A tryptophan, in a loop leading into a β-strand, marked one end of the binding site on the target, a Toprim domain-containing protein from Nostocales. The binder was a 77-residue minibinder. All structures and binding effects described here were computed estimates, and experiments would be needed to confirm them.

Target sequence: MGYALGTKRTKGWFYFYLGGKPTDEIHSCVLCKSPIDALSCGALGIAANSGMPQTRMMFLAVDSPKSLPLDFLSKVRAITVACSHDDMGRSMAQAIKELLPHSNIVQPQALDWNAELLQYSRQEKVRLQEAEKKKNRGLER

Starting binder sequence: MEFYFDDLGISFHFPDDSDDDELLEDVIDLITNGDFDKAEDKAEKYAKKNKSKDDDDTLASFAKFLIVFLIFLKKKK

The predicted pose of the binder on its target:
Amino acid sequence: MGYALGTKRTKGWFYFYLGGKPTDEIHSCVLCKSPIDALSCGALGIAANSGMPQTRMMFLAVDSPKSLPLDFLSKVRAITVACSHDDMGRSMAQAIKELLPHSNIVQPQALDWNAELLQYSRQEKVRLQEAEKKKNRGLER
Amino acid sequence: MEFYFDDLGISFHFPDDSDDDELLEDVIDLITNGDFDKAEDKAEKYAKKNKSKDDDDTLASFAKFLIVFLIFLKKKK
């Protein structure tokens, strides 16, 4: 598995945008240690808001505080550091907080954000399946 | 690689991964058409077929995001 080395970005970063309008300025950015955690935070945010946020949000996966696009991030109004609930996540969050003092640290109740999303999704899947069974039993009758 | 969900204003940027691009495009196409069960099934079948476990995190992430995407759509109703 090779990566394209002919560009300025030999690997690139995982990130995505959601909320507001596509042309809106980025209002907030959520920093995560991995793509899975970034997706998990985005999904949980949509669930908690019961829909798309009203502002443009960016979710960015970074593997080190040294990789942070600080020039860009210093201009973003709200930075959330969403790191894992472990020693590595705490250490990374502390380092990012020193680089971006206006940032806020949030941690999941579970070990990491993926575990938190899986717990939420499982609960929701059961609830939806039970609702669907009631509909299907009604149709069968 | 970049994907855009016009209806929801969501755009993704993935690191270059030439082995998974066709599957990702297929899964996204199914999601865009509202065929969520098919999209989840296709992603899971592909992960099983490609026993190379090193780099399937992106596919697993898509499946998990698909689940929350379905939940979001249900709440929208």

At the start, the binder's second strand paired with the target strand at Tyr15 and Tyr17, and binder Pro15 rested against the target's tryptophan, Trp13. The binder's third helix lay across target Ile36, Leu39, Leu117 and Leu118. Each step made substitutions in the best design so far, called the reference, and was compared with it.

## Step 1: positions 4 and 71

Methionine in place of Tyr4 in the first strand, with histidine in place of Ile71 in the third helix, left predicted binding about the same. Position 4 had no lasting contact in either form, and the histidine lost the isoleucine's faint contact with target Glu124 and Leu128. The pose shifted, but both positions appeared peripheral. Neither substitution was kept.

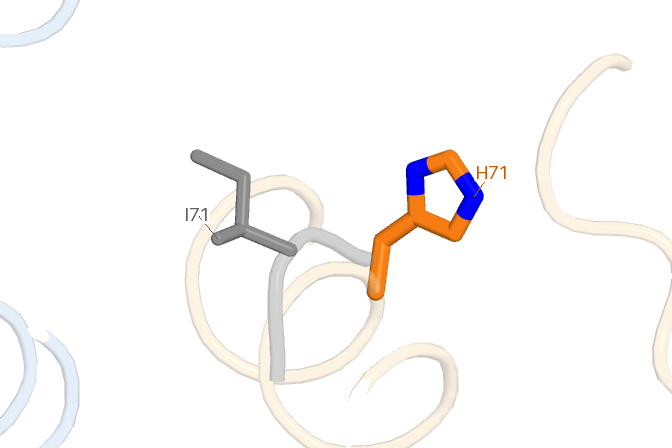
Histidine (orange) in place of Ile71 (gray), with the old binder overlaid on the new pose and no target residue (blue in other close-ups) near enough to draw. Here and below, any dashes link polar atoms that lie close in one sampled model; the text counts only contacts that most of the models share.

## Step 2: positions 65 and 71

With tyrosine in place of Phe65 and phenylalanine in place of Ile71, both in the third helix, no real change in binding was predicted. The pose moved, and Tyr65 exchanged target Leu39 for Ile36, Asn114 and Leu118, hydrogen-bonding to Asn114. Phe71 found no steady partner. The new contacts brought no net benefit, and the reference stood.

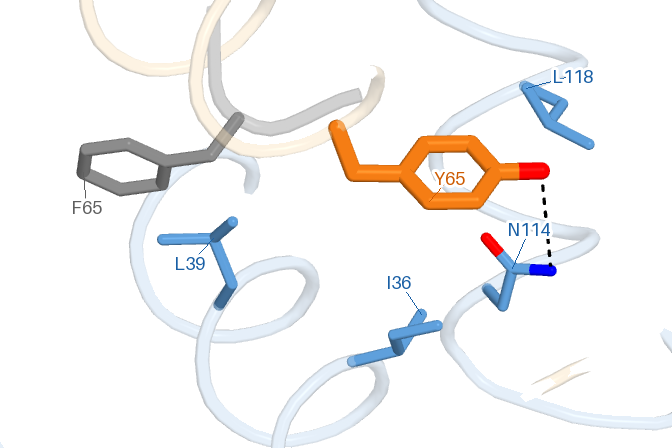
Tyrosine in place of Phe65 near target Ile36, Leu39, Asn114 and Leu118, with the old binder overlaid on the new pose.

## Step 3: position 68

Lysine in place of Val68, in the third helix, was predicted to strengthen binding. The valine had leaned on target Leu117, whereas the lysine made no consistent contact, so its own interactions did not explain the gain. The binder settled into a different pose, which may have fitted better, with its Leu73 reaching target Met52. This design became the reference.

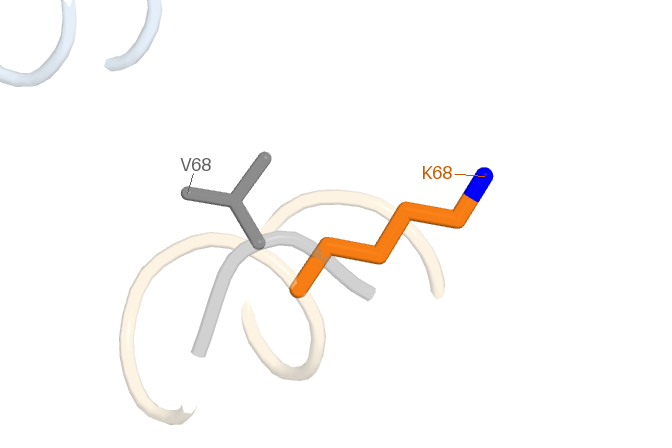
Lysine in place of Val68, with the old binder overlaid on the new pose and no target residue close enough to draw.

## Step 4: positions 12 and 65

A variant with glutamine in place of Phe12 in the second strand and tyrosine in place of Phe65 was expected to be a much weaker binder. It could not be placed reliably and was dropped. Phe12 had sat against target Phe14, Phe16 and Leu39, a hydrophobic patch ill suited to a polar amide. Tyr65 had been tolerated in step 2, making glutamine the likelier cause, although it was not tested alone.

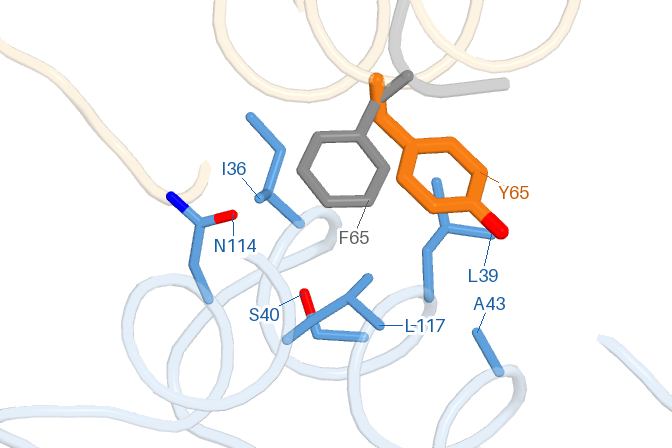
Tyrosine in place of Phe65 near target Ile36, Leu39, Asn114 and Leu117, with the variant overlaid on the earlier pose.

## Step 5: positions 16 and 69

Threonine in place of Asp16 in a loop and tyrosine in place of Phe69 in the third helix were together predicted to weaken binding. Position 16 only grazed target Lys11 in either form. Phe69 had contacted target Phe16, Leu39, Gly42 and Ala43, but tyrosine retained only Leu39 and Ala43. Its hydroxyl may have fitted poorly in this nonpolar space. The pair was not retained.

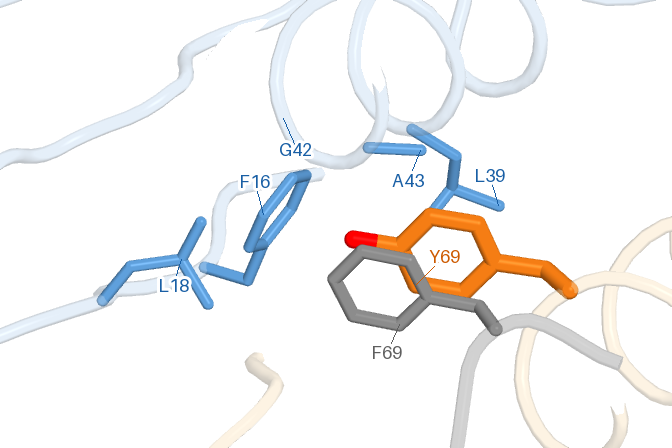
Tyrosine in place of Phe69 among target Phe16, Leu18, Leu39, Gly42 and Ala43.

## Step 6: positions 57 and 65

Predicted binding was essentially unchanged by proline in place of Asp57, in a loop, and isoleucine in place of Phe65. Proline lost the aspartate's marginal contact with target Ser34 and Ile36. Isoleucine kept target Ile36 and Leu39 but no longer reached Asn114 or Leu117, suggesting that position 65 did not need a large ring. The reference stayed.

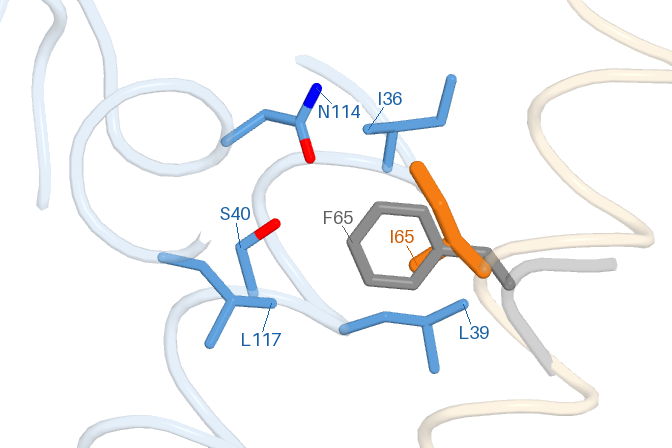
Isoleucine in place of Phe65 beside target Ile36, Leu39, Asn114 and Leu117.

## Step 7: position 72

Isoleucine in place of Phe72, in the third helix, gave a design expected to bind about as well as the reference. The ring had covered target Ala43, Ile46 and Ala47, while isoleucine merely brushed Ser121. The contacts did not explain why that loss cost so little. Phe72 was retained.

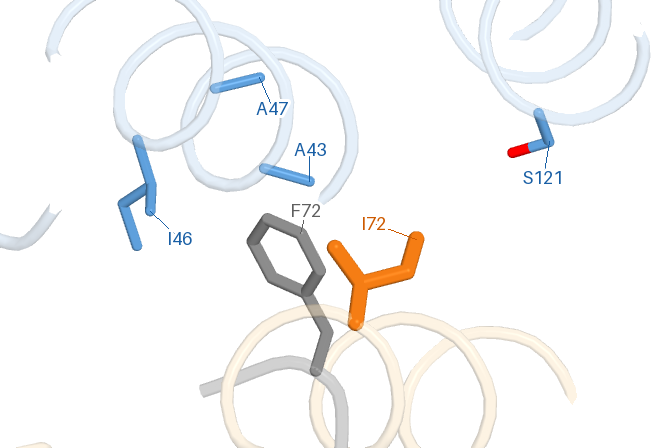
Isoleucine in place of Phe72 near target Ala43, Ile46, Ala47 and Ser121.

## Step 8: positions 13 and 62

Isoleucine in place of His13 in the second strand, combined with isoleucine in place of Phe62 in the third helix, was predicted to weaken binding. No dependable pose emerged, and the variant was set aside. His13 had lain against target Tyr15 and hydrogen-bonded to the backbone of Trp13, a bond that an isoleucine side chain cannot form. Phe62 had contacted target Phe14, Pro35 and Leu39. This step could not separate the two effects.

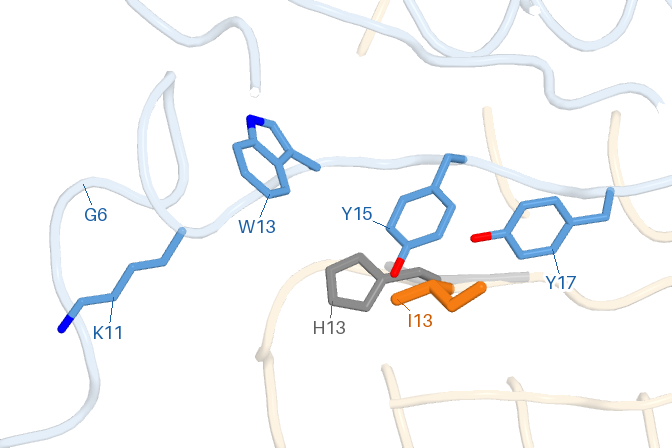
Isoleucine in place of His13 near target Trp13, Tyr15 and Tyr17.

## Step 9: positions 15 and 62

Leucine in place of Pro15, just after the second strand, and methionine in place of Phe62 gave what was expected to be a far weaker binder. Its position on the target was uncertain. Pro15 had nestled against target Gly12, Trp13 and Phe14, and its rigid ring may have shaped the strand's exit. The loss of the Phe62 ring could also have contributed. Both substitutions were discarded.

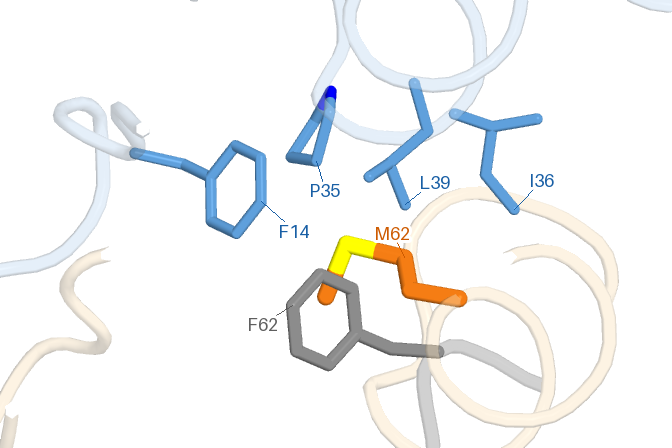
Methionine in place of Phe62 near target Phe14, Pro35, Ile36 and Leu39.

## Step 10: position 8

Glutamate in place of Leu8, in the loop before the second strand, was predicted to weaken binding severely. The variant had no reliable placement, although the leucine had made only slight contact with target Met52. So small a contact did not account for the result; the charge may instead have disturbed the loop. Leu8 was kept.

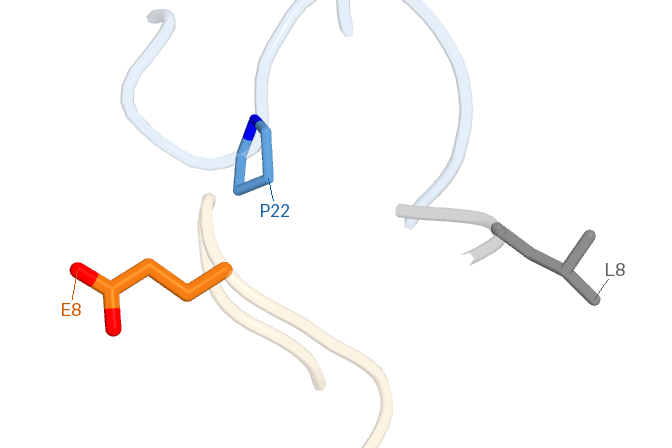
Glutamate in place of Leu8 near target Pro22, with the variant overlaid on the earlier pose.

## Step 11: position 11

The design with glutamate in place of Ser11, in the second strand, was expected to be a stronger binder. Glutamate preserved the backbone pairing with target Tyr17, and its longer side chain also lay against that residue. As the pose adjusted, binder His13 traded its bond to the target's Trp13 backbone for one to Tyr15 and gained contact with Tyr17. Fuller coverage of these tyrosines plausibly helped, and Glu11 was carried forward.

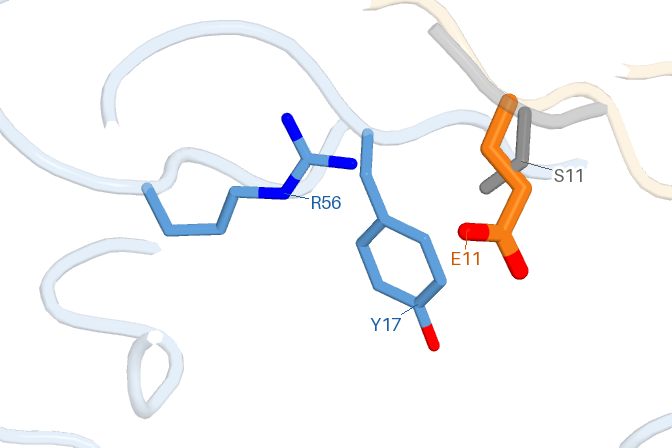
Glutamate in place of Ser11 beside target Tyr17 and Arg56.

## Step 12: position 62

Weaker binding was predicted for histidine in place of Phe62. Phenylalanine had contacted target Phe14, Pro35, Ile36 and Leu39, whereas histidine kept only Ile36, and binder Leu73 also lost target Met52. A polar ring probably suited this hydrophobic surface poorly. The reference was unchanged.

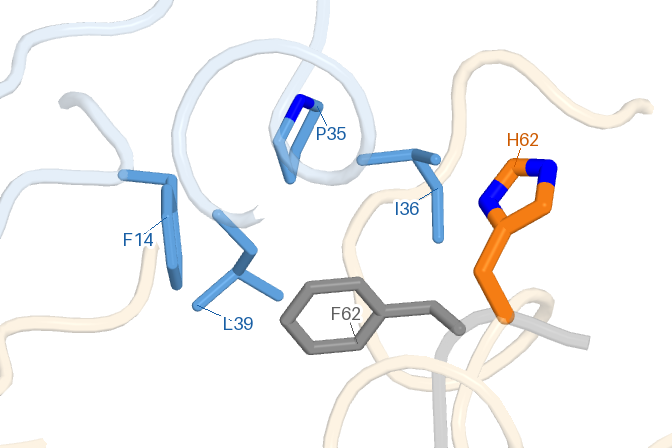
Histidine in place of Phe62 near target Phe14, Pro35, Ile36 and Leu39.

## Step 13: position 13

Aspartate in place of His13 was predicted to weaken binding greatly. The complex could no longer be modelled with confidence. Histidine had hydrogen-bonded to target Tyr15 and rested against Tyr15 and Tyr17. Neither aspartate nor the earlier isoleucine offered a flat ring with hydrogen-bonding ability, which this site appeared to favor. His13 remained.

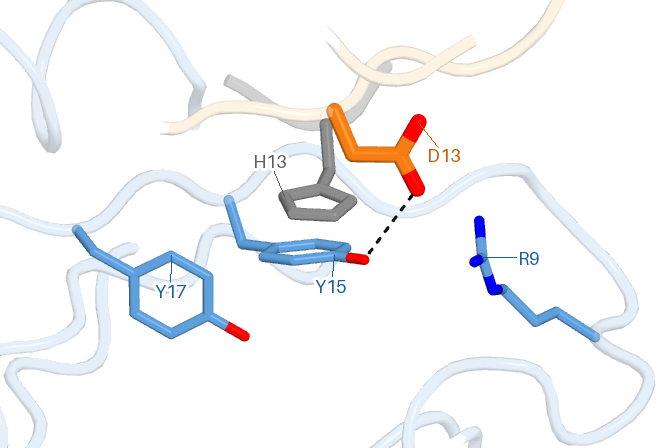
Aspartate in place of His13 near target Arg9, Tyr15 and Tyr17.

## Step 14: positions 65 and 73

Histidine in place of Phe65 and isoleucine in place of Leu73, both in the third helix, were jointly predicted to strengthen binding. His65 kept target Ile36 but lost Leu39, Ser40 and Leu117, while Ile73 kept Ile46 but lost Met52. Binder Gly9 also lost its backbone hydrogen bond to target Arg56. However, binder Phe69 regained target Phe16 and Gly42, so the helix may have seated better around it. Both substitutions entered the reference, with their separate contributions unknown.

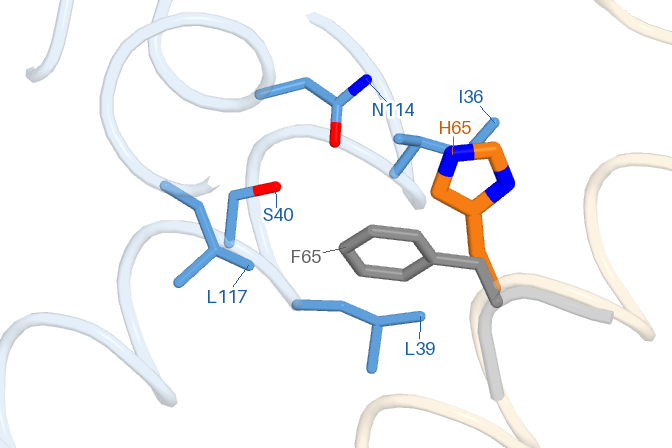
Histidine in place of Phe65 near target Ile36, Leu39, Ser40 and Leu117.

## Step 15: position 76

With histidine in place of Lys76, near the end of the third helix, the design was expected to be a stronger binder. Lysine had lain against target Ile46, whereas histidine formed a hydrogen bond with target Glu124. That polar pairing probably helped secure the helix end, and the substitution was adopted.

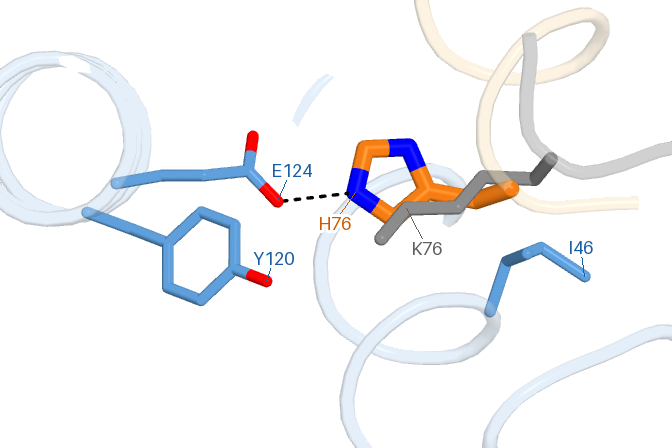
Histidine in place of Lys76 near target Ile46, Tyr120 and Glu124.

## Step 16: positions 22 and 62

Glycine in place of Glu22, in a loop, together with isoleucine in place of Phe62, was predicted to strengthen binding. Position 22 had no persistent contact in either form. Ile62 kept target Pro35 but lost Phe14 and Leu39. Binder Gly9 recovered its bond to target Arg56, while binder Glu11 lost a salt bridge it had acquired with that arginine. Binder Ile10 and Leu66 also lost target Phe16 and Leu39, respectively.

These contacts did not readily explain the gain, and neither substitution could be credited alone. Both were kept. Tolerance of Ile62 here suggested that replacing His13 had been the main problem in step 8.

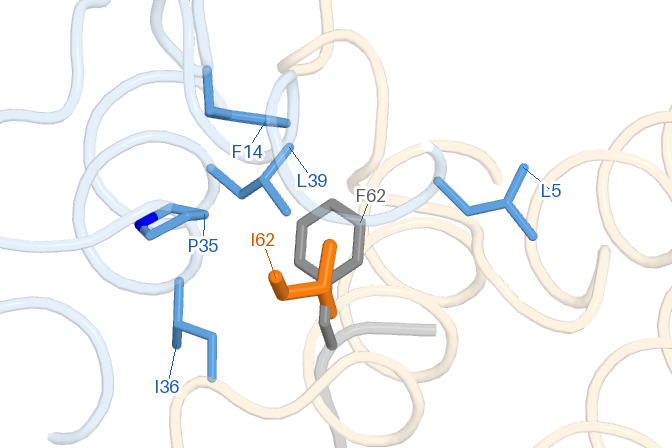
Isoleucine in place of Phe62 near target Phe14, Pro35, Ile36 and Leu39.

## The final design and what the predictions favored

The design from step 16 was the best overall, with a confidently modelled interface, and was expected to be a far stronger binder than the start. It carried the new residues Glu11, Gly22, Ile62, His65, Lys68, Ile73 and His76.

Final binder sequence: MEFYFDDLGIEFHFPDDSDDDGLLEDVIDLITNGDFDKAEDKAEKYAKKNKSKDDDDTLASIAKHLIKFLIFIKKHK

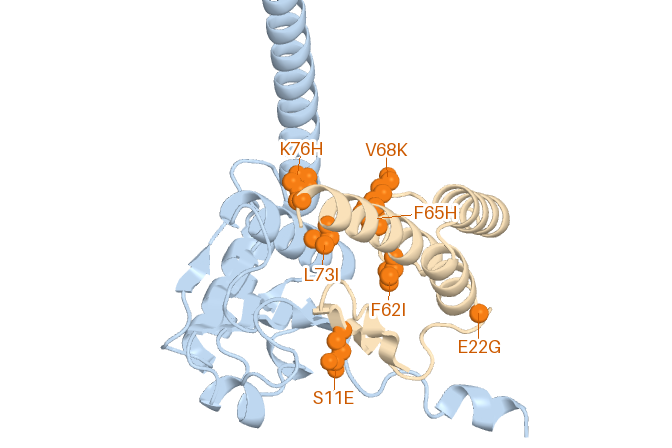
The whole final complex, with the target pale blue, the binder pale orange and side chains that differ from the start as orange spheres.

The predictions favored a binder strand paired with target Tyr15 and Tyr17, with Glu11 and His13 covering the tyrosines and Phe12 facing target Phe14, Phe16 and Leu39. Binder Leu8 before this strand and Pro15 after it were best left in place.

On the third helix, they favored Phe69 against target Phe16, Leu39, Gly42 and Ala43, and nonpolar side chains at binder position 62 by target Pro35 and position 73 by target Ile46. Lysine was preferred to valine at 68, and histidine at 76 supplied a hydrogen bond to target Glu124. Binder positions 65, 71 and 72 were more permissive.

The clearest substitutions to avoid were acidic residues at binder positions 8 and 13 and histidine at 62. Glutamine at 12, isoleucine at 13, leucine at 15, methionine at 62 and tyrosine at 69 also accompanied weaker predicted binding, though each was tested only as part of a pair.